# Redesigning a minibinder for a Lentisphaera thioredoxin-like protein

The target was a putative lipoprotein/thioredoxin from Lentisphaera, possibly a single domain of it. All structures and binding changes here came from a prediction model's assessment of each variant, not from experiments.

Target sequence: MKKLAFIMLLLCFCVNAKDKKVDYTKAESWKSLEKYLVNEDGRKIKGLDLSKKDYVMIYFSASWCPPCRKFTPSLVEYYNKYAEKDKFELIFYTSDRSEKASEKYMQDYKMPWPTVKFSKMKYVDLKKYGGNGIPCLVLIDKEGKVLAHSYEGKKYRGPSVALKKMDELMGR

Starting binder sequence: GEEELEELLRSPEYREVVREIRRAGLEAAYRALRRAIEDYREGKISGASSPEDLLEMFRYFLENPEAAEDYLR

The binder was a helical protein of 73 residues. Its fourth helix laid D53, E56, M57 and Y60 across target W64, P66, P67, R69 and K70. Binder S46, in the preceding loop, rested on target G133 and I134, while binder D39 formed a salt bridge with target R97. Near the binder's C terminus, D70, Y71 and R73 met the target's D96–S98 loop, with Y71 also touching target W64.

## 1. S49I/L55I

Neither binder S49, in the loop, nor L55, in helix 4, had a steady target contact. The model rated the double mutant more likely to bind, and it became the current lead. The pose shifted: I49 settled on target P67, and binder A48 reached target I134. Isoleucine plausibly suited proline's nonpolar ring, though I55, still away from the target, may also have contributed.

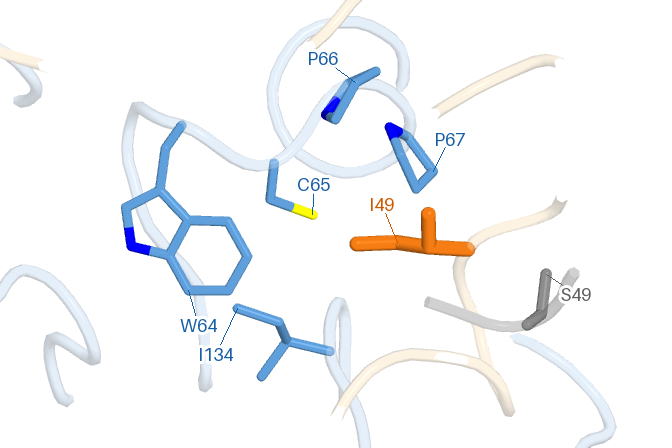
S49I near target W64, P66 and P67, with the old side chain gray, the new one orange and target residues blue. In every panel, a dashed line is a polar contact in that particular model; a bond that most other predictions lack is treated as absent in the text.

## 2. A28V/D70Q

Binder A28, in helix 3, made no lasting target contact. D70, in helix 5, hydrogen-bonded to the backbone of target R97 and S98, despite lying near negatively charged target D96. The pair was predicted to be very harmful, and the model could not place the binder reliably. Glutamine may have broken that network, or valine disturbed the fold.

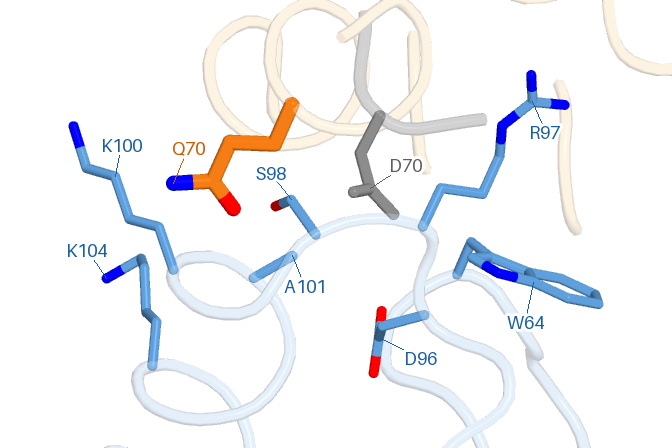
D70Q beside target D96, R97, S98 and A101.

## 3. A48V/R73N

Binder A48 sat against target I134 and Y156, and the terminal R73 against target R97 and S98. Binding became far less likely, by the model. V48 added target G133, but N73 only grazed target R97, and binder D53 lost target P67 and K70. Either a crowded loop or a shorter terminal side chain could have been responsible.

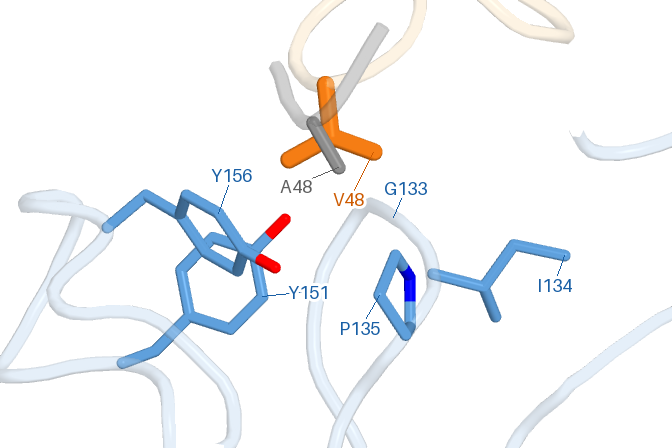
A48V among target G133, I134 and Y156.

## 4. A36V/I49F

Binder A36, in helix 3, had no stable target contact, while I49 rested on target P67. This candidate was predicted to be much less likely to bind. F49 added target W64 and V36 gained no partner, while binder D70 lost its hold on target R97. Either larger side chain might have displaced the binder.

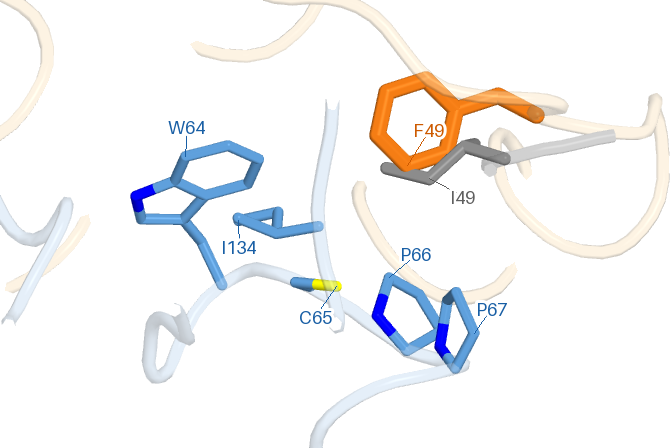
I49F near target W64, P66 and P67.

## 5. A48H

This candidate changed only binder A48, which touched target I134 and Y156. The prediction was harmful. Histidine left both partners and merely brushed target P67, and binder D70 slipped from target R97. The space probably favored something smaller.

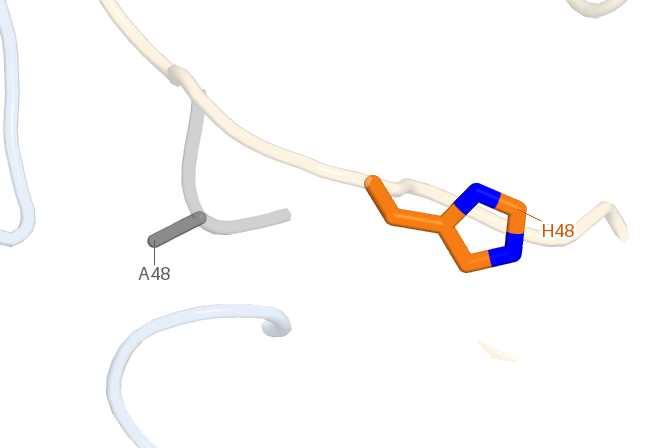
A48H, with the old binder laid onto the new pose and no target residue close enough to draw.

## 6. I49F

Binder I49, the contact with target P67, was now mutated alone. The change was predicted to be harmless, with no clear gain, so the current lead stayed. F49 spread across target W64 through P67, while binder A48 lost target I134, perhaps an even trade. This implicated A36V, alone or in combination, in candidate 4's decline.

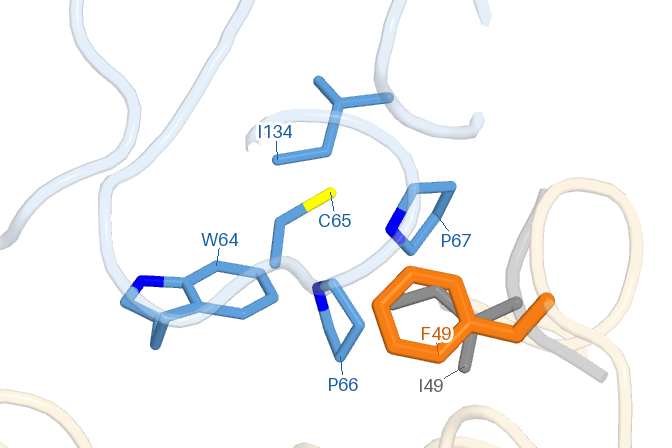
I49F beside target W64, C65, P66 and P67.

## 7. Y60D/Y71W

Binder Y60 covered target S63, W64 and R69. Y71, in helix 5, touched target W64 and R97, with a backbone hydrogen bond to the latter. The model judged the mutations strongly harmful. W71 kept those contacts, but D60 scarcely reached target R69. Losing an aromatic ring against the target's tryptophan was a likely cost, though tryptophan's bulk at binder position 71 could also have mattered.

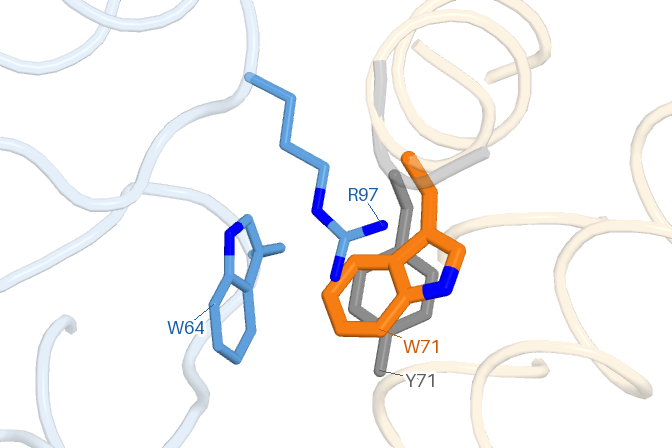
Y71W next to target W64 and R97.

## 8. D70I/Y71E

Binder D70 and Y71 together held the target's R97–S98 segment, and Y71 also met target W64. Replacing both made binding far less likely in the model, which found no dependable placement. Isoleucine lacked aspartate's hydrogen-bonding oxygens, and glutamate swapped a ring for a charge, so either could have undone this anchor.

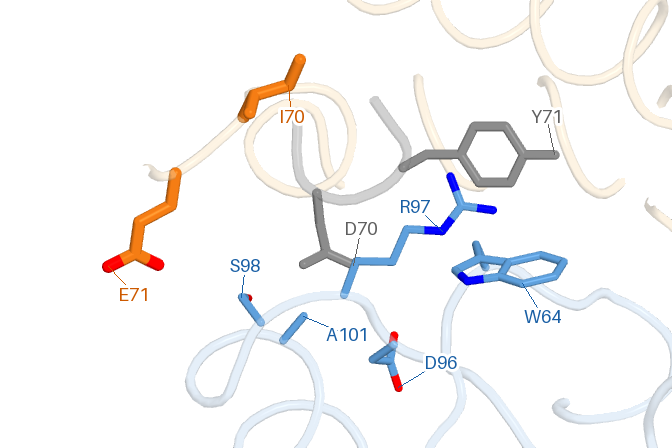
D70I/Y71E laid onto the earlier design's pose, near target W64, D96, R97 and S98.

## 9. G47P

Binder G47, in the loop, made only glancing contact with target Y151 and Y156. Proline was predicted to be helpful, and this candidate became the current lead. P47 nestled against both tyrosines, and binder S46 gained a hydrogen bond to the backbone of target I134. Proline packs well on aromatic rings and may also have stiffened the loop.

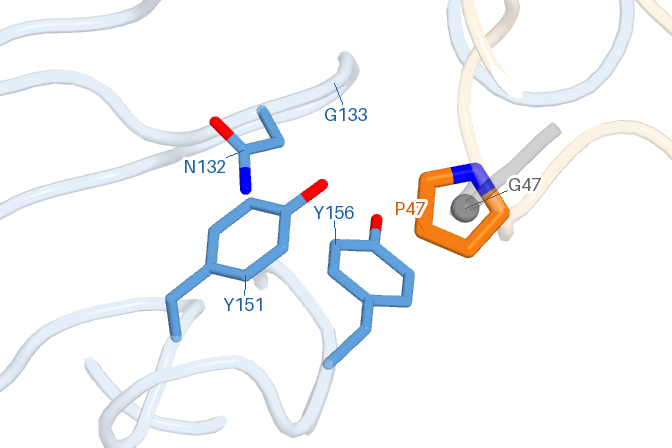
G47P beside target Y151 and Y156.

## 10. I45L

Binder I45, in the same loop, had no consistent target partner. By the model, the leucine variant was much less likely to bind. L45 did reach target W64, so the contacts did not explain the drop. The loop, as it then stood, may have accommodated leucine poorly.

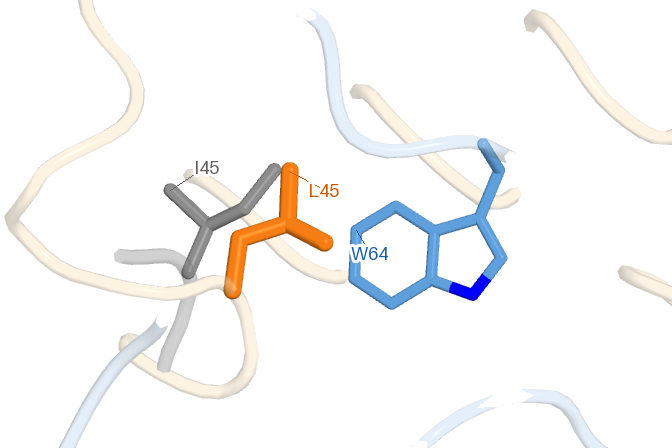
I45L near target W64.

## 11. I45L/Y60F

Binder I45 lacked a steady contact, while Y60 lay on target S63, W64 and R69. Together, the mutations were predicted to be harmful, though less so than I45L alone. L45 again reached target W64, and F60 kept all three partners. The previous candidate pointed to leucine as the likelier burden.

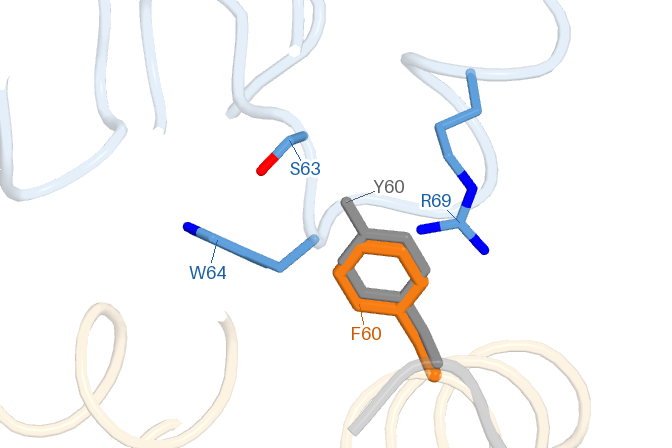
Y60F against target S63, W64 and R69.

## 12. R23E

Binder R23, in helix 2, did not steadily touch the target. Reversing its charge was predicted to be very harmful. E23 gained no contact, yet binder E56 lost its salt bridge to target K70, and binder S46 left target G133. The effect was presumably indirect, through the binder's fold or charge balance.

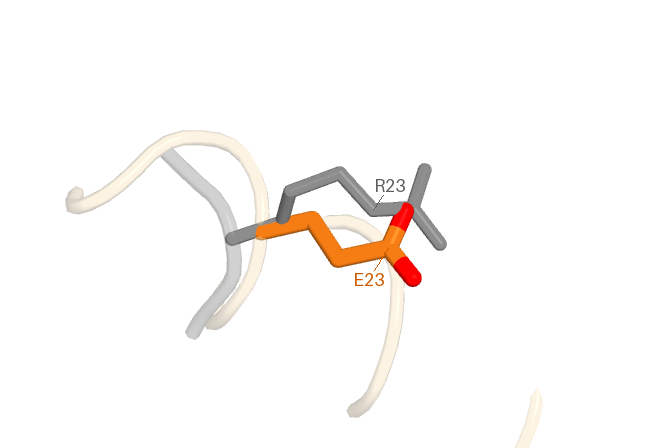
R23E, with no target residue close enough to draw.

## 13. Y60F

This mutation removed only the hydroxyl from binder Y60, which contacted target S63, W64 and R69. The binder stayed about as likely to bind, by the model, and the current lead was kept. F60 preserved all three contacts, suggesting that the ring did the work.

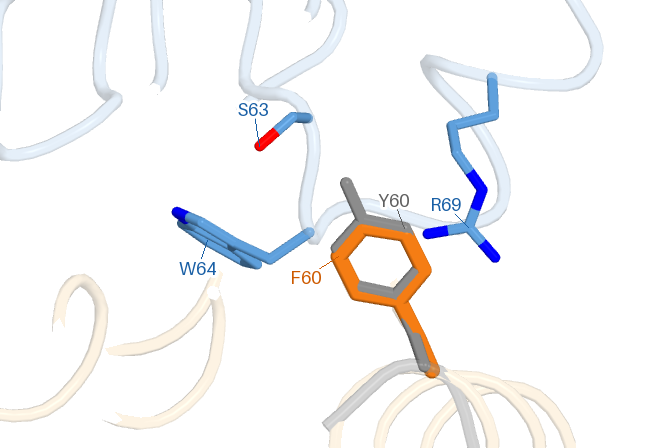
Y60F alongside target S63, W64 and R69.

## 14. D53F/D70Q

Binder D53 touched target P66 and formed a salt bridge with target K70, while binder D70 hydrogen-bonded to target R97 and S98. The model found this pair severely harmful and gave no trustworthy pose. Two acidic anchors had gone at once. Every candidate replacing D70 had lost a reliable pose, although each carried a second mutation.

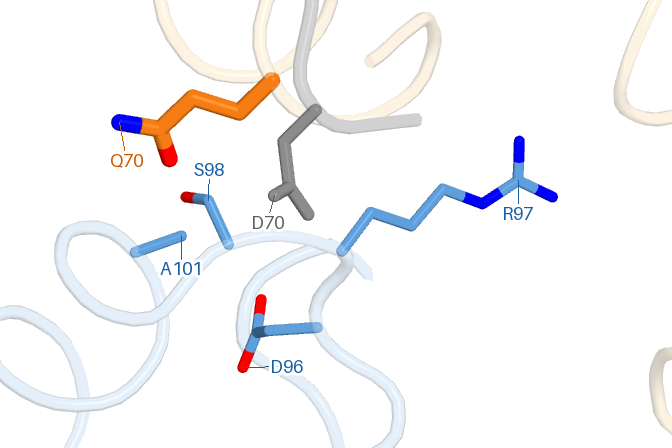
D70Q near target D96, R97, S98 and A101.

## 15. P47S/E56D

Binder P47 lay against target Y151 and Y156, and E56 touched target P66 while pairing with target K70. Predicted binding became far less likely. S47 hydrogen-bonded to target Y151 but lost Y156, and binder S46 left target G133 and I134. D56, one carbon shorter, missed the salt bridge. Both mutations could have contributed.

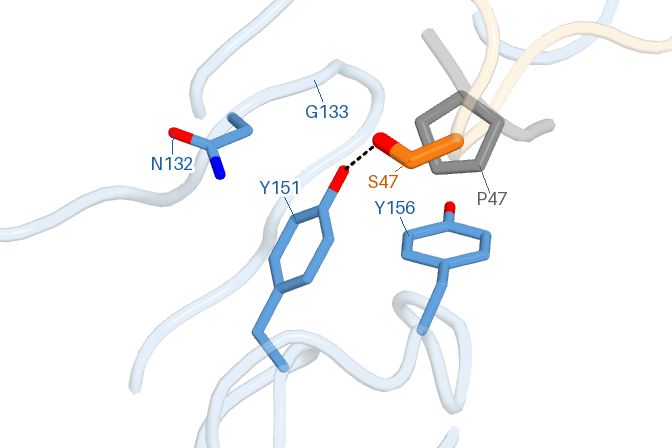
P47S beside target Y151 and Y156.

## 16. I45L/S46G

Binder I45 had no regular target contact, whereas S46 touched target G133 and I134 and hydrogen-bonded to the latter's backbone. The combination was predicted to be helpful and became the current lead. L45 met target W64, while G46 only skimmed target N132 and G133. Since I45L alone had hurt, glycine's flexibility may have let the loop accommodate leucine. S46G was never tried alone.

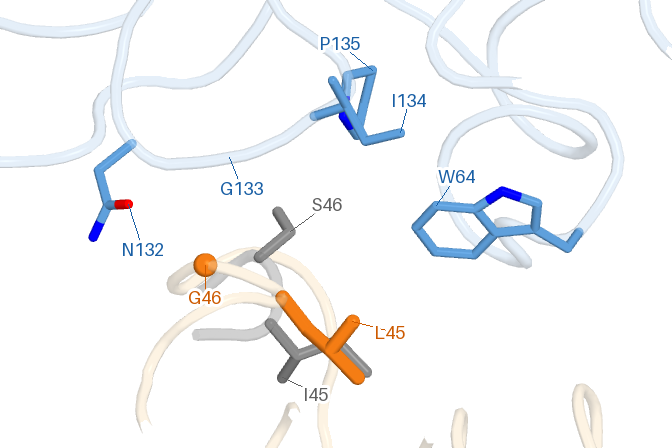
I45L/S46G near target W64, N132, G133 and I134.

## 17. A48I/R73D

Binder A48 now touched target P67 and Y156, and R73 still lay along target R97 and S98. The model made this candidate far less likely to bind. I48 traded target P67 for I134, binder P47 lost target Y151, and D73 hardly reached target R97. Crowding at position 48 would fit the earlier candidates, but the terminal mutation could have shared the blame.

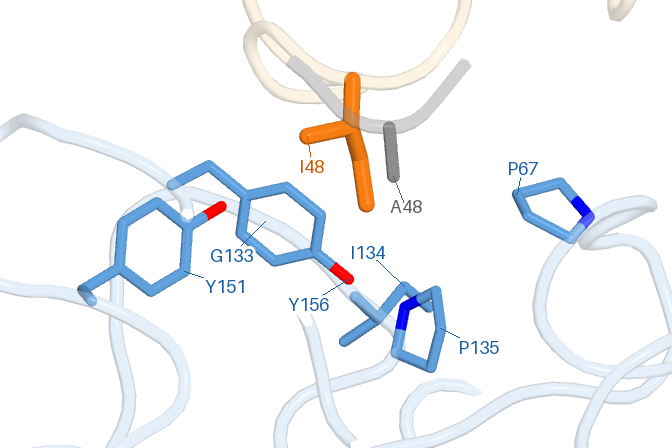
A48I among target P67, I134, Y151 and Y156.

## 18. Y71H

Binder Y71 rested on target W64 and made a backbone hydrogen bond to target R97. Histidine proved strongly harmful in the prediction. H71 retained both partners, but binder D70 lost its bond to the target R97 backbone, and binder E56 lost target K70. The smaller, more polar ring may have seated the binder differently.

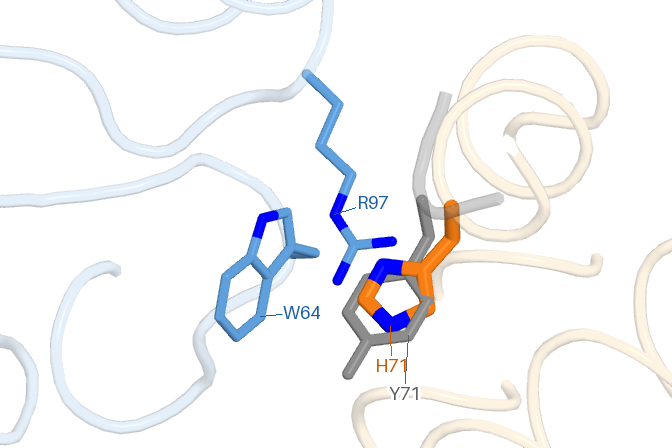
Y71H next to target W64 and R97.

## The resulting design

Candidate 16 was the best overall, carrying I45L/S46G/G47P/S49I/L55I. By the model, it was far more likely to bind than the starting design, and its interface was confidently predicted.

Final binder sequence: GEEELEELLRSPEYREVVREIRRAGLEAAYRALRRAIEDYREGKLGPAISPEDLIEMFRYFLENPEAAEDYLR

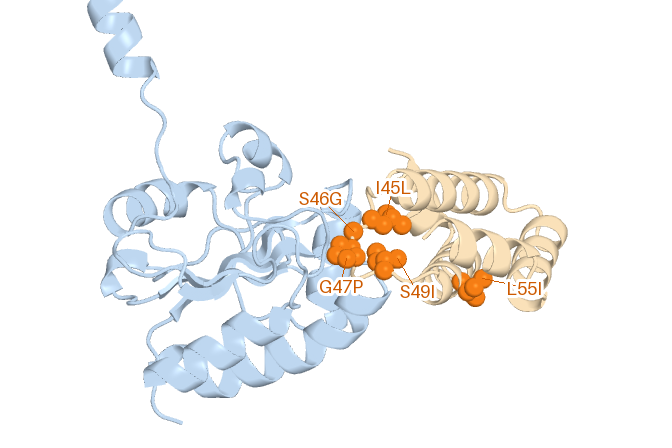
The final complex, with the target pale blue, the binder pale orange and side chains that differ from the start as orange spheres.

## What this target wants

The predictions favored nonpolar cover over target W64, P66 and P67, supplied by binder L45, I49, M57, Y60 and Y71. Phenylalanine served about equally well at binder positions 49 and 60. In the binder's loop, they favored proline at 47 against target Y151 and Y156, a small alanine at 48, and leucine at 45 only alongside glycine at 46.

Around that patch, they favored keeping binder D53 and E56 paired with target K70, and binder D70, Y71 and R73 on target R97 and S98. Evidence for those acidic residues and R73 came only from double mutants. The predictions argued against enlarging binder position 48, replacing Y71 with histidine, or assuming that a residue away from the interface, such as binder R23, was free to change.